The target is RsfS, the ribosomal silencing factor from Bacillota: MTSLEQARKIVQVMDSKKAKDIRLIKIEGISSLGDYFVVASASNTTQVKAIADEVEDEMTKLGLEPNRVEGRQSAQWILMDYYDVMVHVFLDEARSFYNLERLWSDAPQLDISDLLTQN

The starting binder is an antibody Fv: VH: QVQLVQSGAEVKKPGSSVKVSCKASGGIFSPDRISWVRQAPGQGLEYLGWIIVFFDDIKYNEKFKGRVTITADKSTSTAYMELSSLRSEDTAVYYCARPGDNSDDKDPLFGYWGQGTMVTVSS VL: DVVMTQSPLSLPVTLGQPASISCRSSQSLVHSDGNTYLYWFQQRPGQSPRRLIYKVSNRDSGVPDRFSGSGSGTDFTLKISRVEAEDVGVYYCMQTLQGTYTFGQGTKLEIK

This is the structural model for those sequences.
């Protein structure tokens, strides 16, 4: 399973849990951190945890475990490091504060409209 | 009011090293991307590298790989660029830059620039 | 590596007249996402550079509307519809594709 296929699966899982404003950012060749960032948010910490848990459960079914997971306790910003794919699940307020996308503003955001449900 | 204040001018001998500092004030230093660019007298701009401080994510211009080292100190909100094995061709003004405020800026790269640090390499 | 070539390198202009600066890249700056990663900077005498235009045609905040950017693929243009005295300086194009920055040689704009 390629890193792109993994990233797209994570987007689908996030969407199924009603994550907000899901973005897939291609950082391959730009950042040393991996190939893709997947970023999303939710309005409360319970939903932030639920999104991260579902991503982990679905990736485990595919035989993929994260290198590390950070921030799960507070759920302000959960980072899930899947080696070539970096998953970020934010509380809405934390996302606004950090504005992660601006750090890689020169990295392309990929079209994920085929992965998202309407509404 | 974000400001980037760089260290003062330096005169160096060939073969030595220089370390230029760039201190941020009035804003958040981490998680910003700090970029380094130089300009030789009468010449254009040349990229050296950048660091995203929060992640320790560093990218160098391959032309300078092995001679340039970029670091940061979160506690003092200061980024550093060190250039080793100096030559006369390294005589330039060295600039640091960071993204602008993010509220209305869809692409904030190079939104704020430091004042520049003149480095002169002469025998 | 991407090479950025500007022309002209020296541009004397009469006040109130238009100015046009060309920038050409050695390869397409269009990324797979459809965006084009081409920027323009202004450097007034004795000052640090200032960003004018990002992603081909988007003016930065506080940049007068007499500045405009256009182009596609490998050929780009910065235009000033009516040159004013404060526009004196050197103008650079830059590409940021793949996280590496490459600048053109610069175009020195002077008032005749």

The site has a hydrophobic patch around Leu33, Trp77, Leu100, Leu103 and Trp104, covered mostly by CDR-H2. Beside it are two loops, Gly29 to Ser32 and Ser105 to Pro108, which offer hydrogen bonds and the charge of Asp106. Binder residues are marked VH or VL, unmarked residues belong to the target, and numbering is sequential along each chain. All structures and outcomes here are model predictions, plausible but untested by experiment.

The first variant makes VH D32H, R98S, D107P and L109Y in the starting design, our incumbent. VH Asp32 forms a salt bridge with Arg102, VH Arg98 sits near that same positive charge, VH Asp107 hydrogen-bonds to Ser105, and VH Leu109 rests against Asp106. The predicted interface is far less stable. No reliable binding arrangement emerges, so there are no new contacts to read. Removing a salt bridge and a hydrogen bond while constraining CDR-H3 with proline may be too much at once.

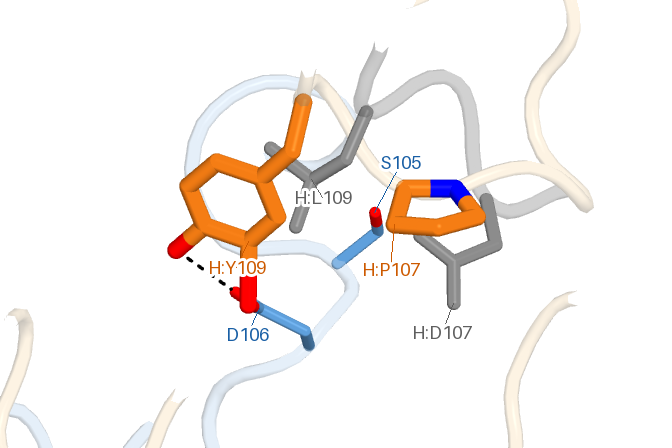
VH L109Y and D107P beside Ser105 and Asp106, with old side chains gray, new ones orange and target residues blue. Here and below, any dashes link polar atoms that lie close in one sampled model; the description keeps to bonds found in a majority of the models.

Next, VH L109Y comes with VH P31W and VL Y101K. VH Pro31 lies against Leu103, while VH Leu109 and, faintly, VL Tyr101 touch Asp106. This variant is predicted to bind less tightly than the incumbent. VH Trp31 reaches Trp77 and Tyr98, VH Tyr109 hydrogen-bonds to Ser105 and Asp106, and VL Lys101 pairs with Asp106. However, VH Trp50 loses Ile30, VH Asp107 loses its bond to Ser105, and VL Asp33 loses Pro108. Accommodating the new side chains may cost more than their contacts repay.

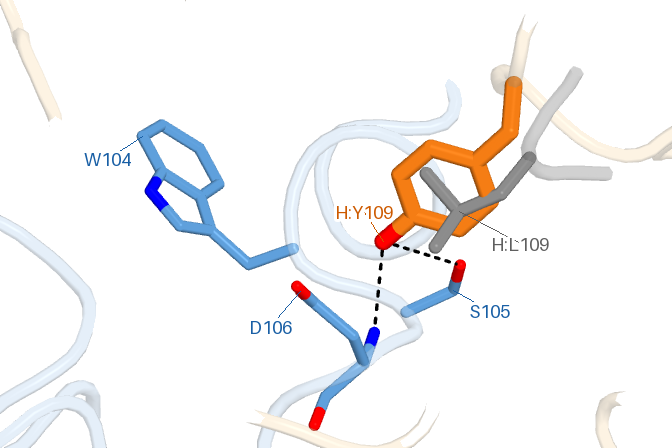
VH L109Y with Trp104, Ser105 and Asp106.

VL T96S removes a methyl group from a CDR-L3 residue that only grazes Asp106. With it in place, the modelled target is engaged about as well as before, and the incumbent stays. The serine grazes Asp106 too, so the methyl probably matters little here. VH Lys59 gains contact with Ile30 and VL Tyr101 bonds to Asp106, without evident benefit.

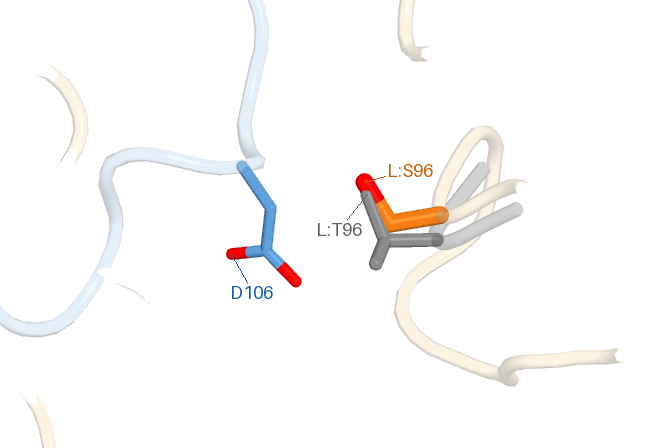
VL T96S next to Asp106.

VH D107E lengthens the CDR-H3 acid that hydrogen-bonds to Ser105. Should it be made, recognition is predicted to improve, so this becomes the incumbent. Glutamate keeps the same bond and adds no partner. Its extra methylene may let it reach Ser105 with less strain, though the contacts alone don't explain the gain.

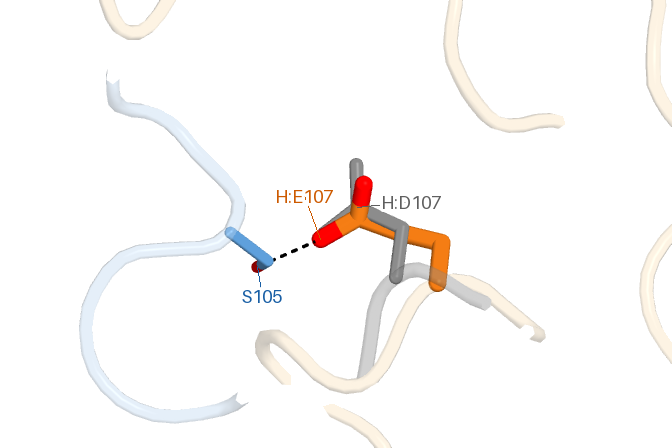
VH D107E next to Ser105.

On that background come VH F54L, VH D101E and VL Q98M. VH Phe54 leans on Trp77, VH Asp101 has no consistent target contact, and VL Gln98 brushes Glu28, Gly29 and Ile30. Together they are expected to raise affinity, and all three are carried forward. VH Leu54 still meets Trp77, VH Glu101 remains unengaged, and VL Met98 settles against Gly29. Flexible methionine may suit the backbone surface that glycine leaves exposed, but no one mutation can take the credit.

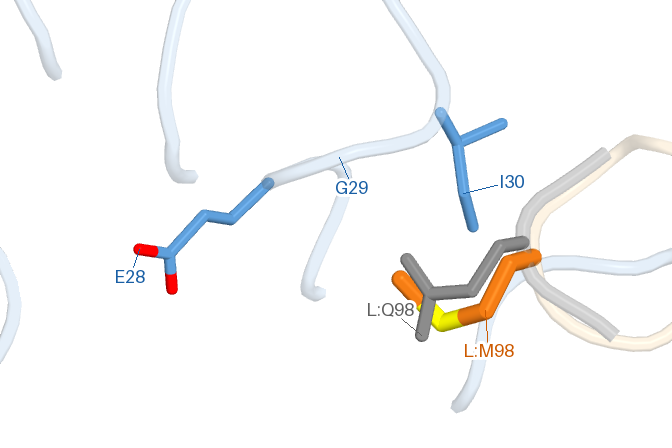
VL Q98M alongside Glu28, Gly29 and Ile30.

The next variant combines VH P31A, F55W and D57F with VL T96R. VH Pro31 skims Tyr98, Leu100 and Leu103, and VH Phe55 nestles among Leu33, Trp77, His88, Leu100 and Trp104. VH Asp57 hydrogen-bonds to Ser31 and Ser32, and VL Thr96 now does so to Asp106. The computed interface is much less stable, and the model cannot place the binder with confidence. Tryptophan may overfill the pocket, and phenylalanine cannot supply the aspartate's hydrogen bonds, although the four effects can't be separated.

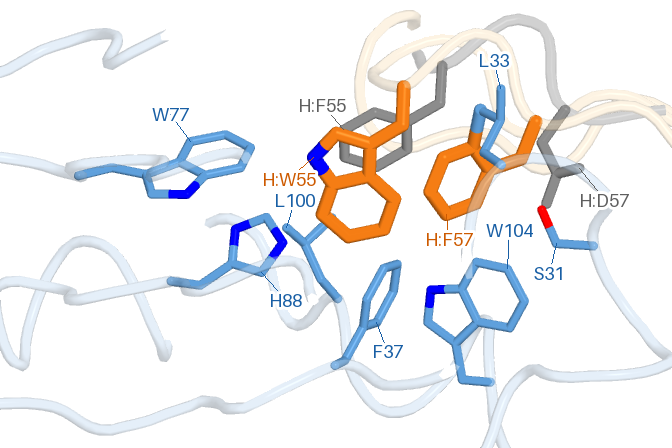
VH F55W and D57F among Ser31, Leu33, Phe37, Trp77, His88, Leu100 and Trp104.

VH I52L moves the branch point of a CDR-H2 side chain lying against Leu103 and Trp104. This variant is predicted to bind less tightly than the incumbent. Leucine keeps both partners, VH Pro31 gains Tyr98, and VL Lys55 bonds to the Ser105 backbone. But packing is lost between VH Arg33 and Leu103, and between VH Phe55 and Trp104. The altered shape probably unsettles its neighbours in the core.

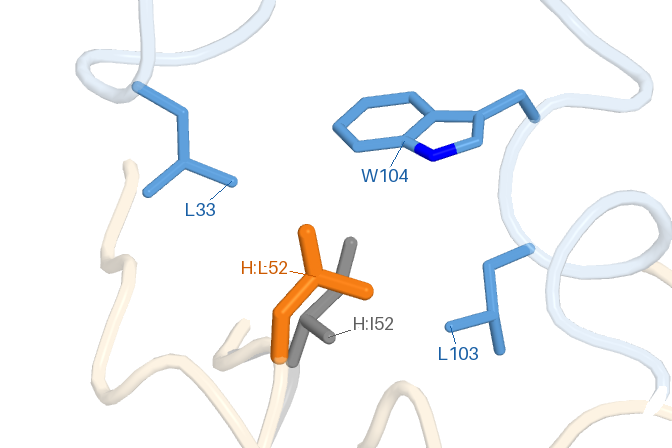
VH I52L with Leu33, Leu103 and Trp104.

VL S32E replaces a CDR-L1 serine that hardly reaches Pro108 and Leu110. With it in place, the target is engaged better in the model, and the mutation joins the incumbent. Glutamate lies against Lys26 and Leu110 and forms a salt bridge with Lys26. Its length and charge seem to recruit a partner that serine could not reach.

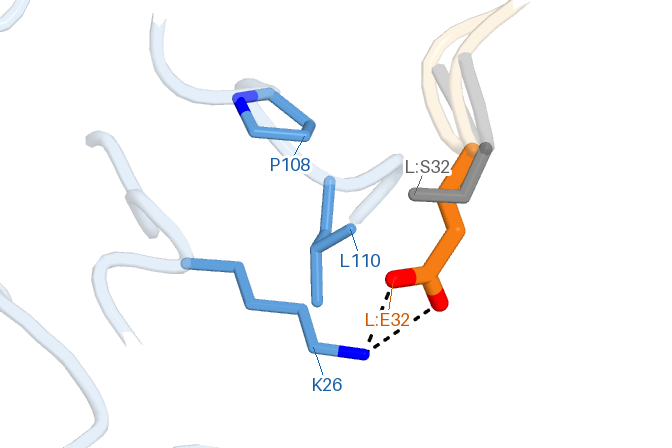
VL S32E with Lys26, Pro108 and Leu110.

Then come VH R33F, W50M, D57Q and K59E. VH Arg33 pairs with Asp106 and bonds to the Leu103 backbone, VH Trp50 covers Ile30, VH Asp57 holds Ser31 and Ser32, and VH Lys59 bonds to the Gly29 backbone. The predicted interface is far less stable, and the binder sits differently. VH Phe33 meets Tyr98, VH Met50 meets Leu103, VH Gln57 touches Leu33 and Trp104, and VH Glu59 has no lasting partner. The lost polar contacts probably help set the original orientation.

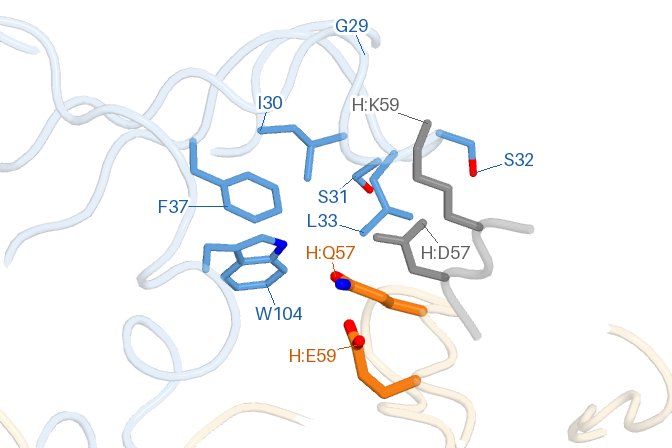
VH D57Q and K59E with Gly29 through Leu33, Phe37 and Trp104.

VH D57N alone swaps an acid for a similarly sized amide, where the aspartate bonds to Ser31, Ser32 and the Ser32 backbone. Should it be made, predicted recognition deteriorates. Asparagine keeps the bonds to both serine side chains and the contact with Leu33, but loses the backbone bond and the close packing with Ser31. This loop seems to prefer a carboxylate, whose two oxygens both accept hydrogen bonds.

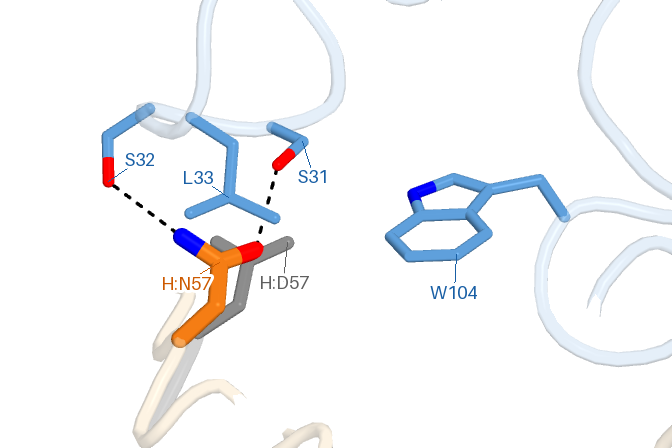
VH D57N with Ser31, Ser32, Leu33 and Trp104.

Another variant joins VH D57L and K59F with VL H31V and M98Y. VH Asp57 and VH Lys59 hydrogen-bond to the Gly29 to Ser32 loop, VL Met98 rests on Gly29, and VL His31 rests on Pro108. The set is expected to lower affinity sharply, and it yields no trustworthy complex. Neither new VH side chain can hydrogen-bond, which is a likely cause, though the VL mutations may contribute.

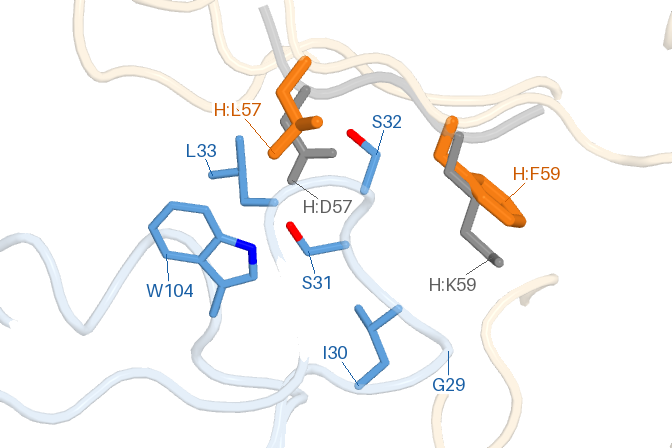
VH D57L and K59F laid onto the earlier design's pose, with Gly29 through Leu33 and Trp104.

Next are VH P31Y, D32Y and I58V with VL Y37E. VH Pro31 lightly touches Leu103, VH Asp32 pairs with Arg102, VH Ile58 grazes Ser32, and VL Tyr37 contacts Asp106 and bonds to the Ala107 backbone. With these in place, predicted engagement is about the same, and none is kept. VH Tyr31 gains Tyr98 and Leu100, VH Tyr32 only brushes Leu103, and VH Val58 still grazes Ser32. VL Glu37 retains only Asp106, while VL His31 gains a bond to that residue's backbone. The Arg102 salt bridge goes, but so does the close approach of VH Arg98 to Arg102, so gains and losses may cancel.

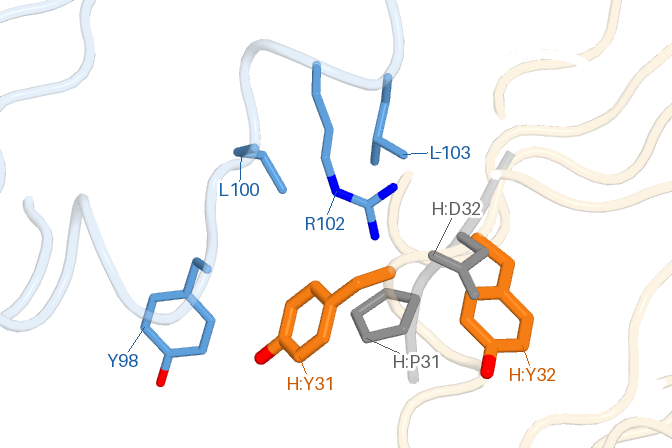
VH P31Y and D32Y with Tyr98, Leu100, Arg102 and Leu103.

VL E32K reverses the charge of the glutamate that pairs with Lys26 and touches Leu110. Should it be made, recognition is expected to deteriorate. The new lysine still reaches Leu110 but puts a positive charge beside Lys26, presumably turning attraction into repulsion.

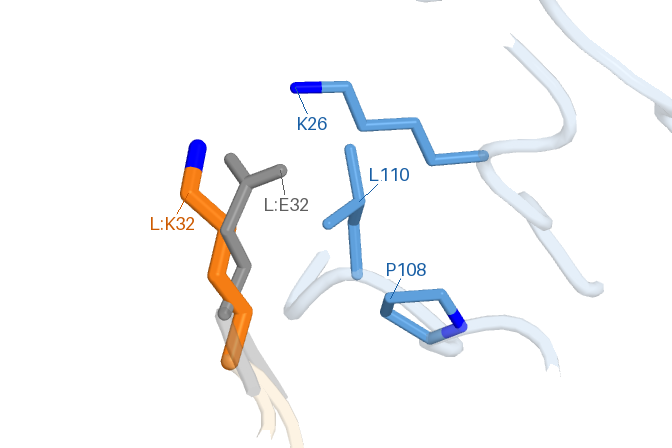
VL E32K with Lys26, Pro108 and Leu110.

The following variant makes VH I28N, I52V, L54V and E107Q. VH Ile28 touches Phe97, VH Ile52 touches Leu103 and Trp104, VH Leu54 touches Trp77, and VH Glu107 bonds to Ser105. These mutations are expected to raise affinity, and all four enter the incumbent. Each position keeps its partners, while VH Val54 adds Tyr98 and VH Gln107 adds packing and a backbone bond at Ser105. VH Pro31 now lies against Phe97 and Tyr98, and its backbone bonds to Arg102. That arginine loses both its salt bridge with VH Asp32 and its proximity to VH Arg98. The smaller valines may let the binder seat more closely, but the gain belongs to the set.

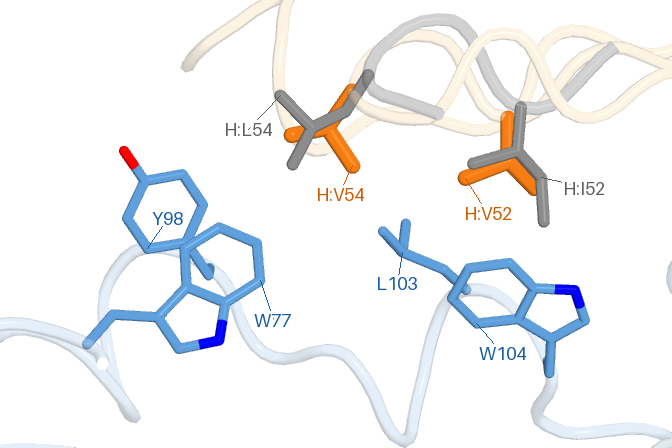
VH I52V and L54V with Trp77, Tyr98, Leu103 and Trp104.

VL E32W puts a large aromatic where glutamate touches Lys26, Pro108 and Leu110 and makes its salt bridge. This variant is predicted to bind less tightly than the incumbent. Tryptophan lies against Lys26 and Pro108 but gives up Leu110 and the charge pair, suggesting that bulk is no substitute for the acid.

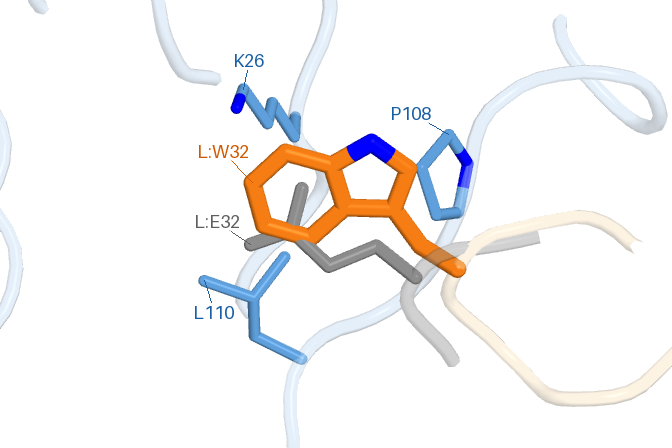
VL E32W with Lys26, Pro108 and Leu110.

The best design overall, predicted to be far better than the start, carries VH I28N, I52V, F54V, D101E and D107Q with VL S32E and Q98M: VH: QVQLVQSGAEVKKPGSSVKVSCKASGGNFSPDRISWVRQAPGQGLEYLGWIVVVFDDIKYNEKFKGRVTITADKSTSTAYMELSSLRSEDTAVYYCARPGENSDDKQPLFGYWGQGTMVTVSS VL: DVVMTQSPLSLPVTLGQPASISCRSSQSLVHEDGNTYLYWFQQRPGQSPRRLIYKVSNRDSGVPDRFSGSGSGTDFTLKISRVEAEDVGVYYCMQTLMGTYTFGQGTKLEIK

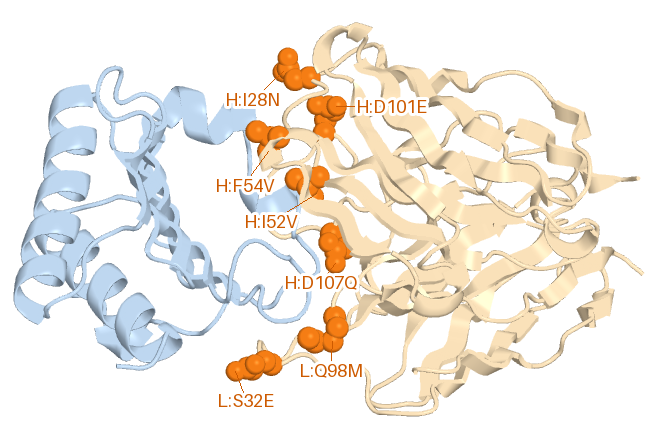
The whole final complex, with the target pale blue, the binder pale orange and side chains that differ from the start as orange spheres.

For this target, the predictions favor a closely fitted hydrophobic core flanked by polar anchors. VH Phe55 fills the patch formed by Leu33, Trp77, Leu100 and Trp104, and VH Trp50 covers Ile30. VH 52 does best with a beta-branched side chain, isoleucine or valine, and VH 54 needs no aromatic ring.

Among the anchors, single mutations give the clearest support to aspartate at VH 57 for Ser31 and Ser32, glutamate at VL 32 for Lys26, and a longer polar side chain at VH 107 for Ser105. Glutamate helps there on its own, and glutamine features in the best combination. VH Arg33 against Asp106 and VH Lys59 against the Gly29 backbone also look worth keeping, though they are only ever changed in groups.

The predictions argue against leucine at VH 52, lysine or tryptophan at VL 32, and even asparagine at VH 57. Above all, they disfavor replacing several polar contacts at once, a feature shared by the variants that fare worst.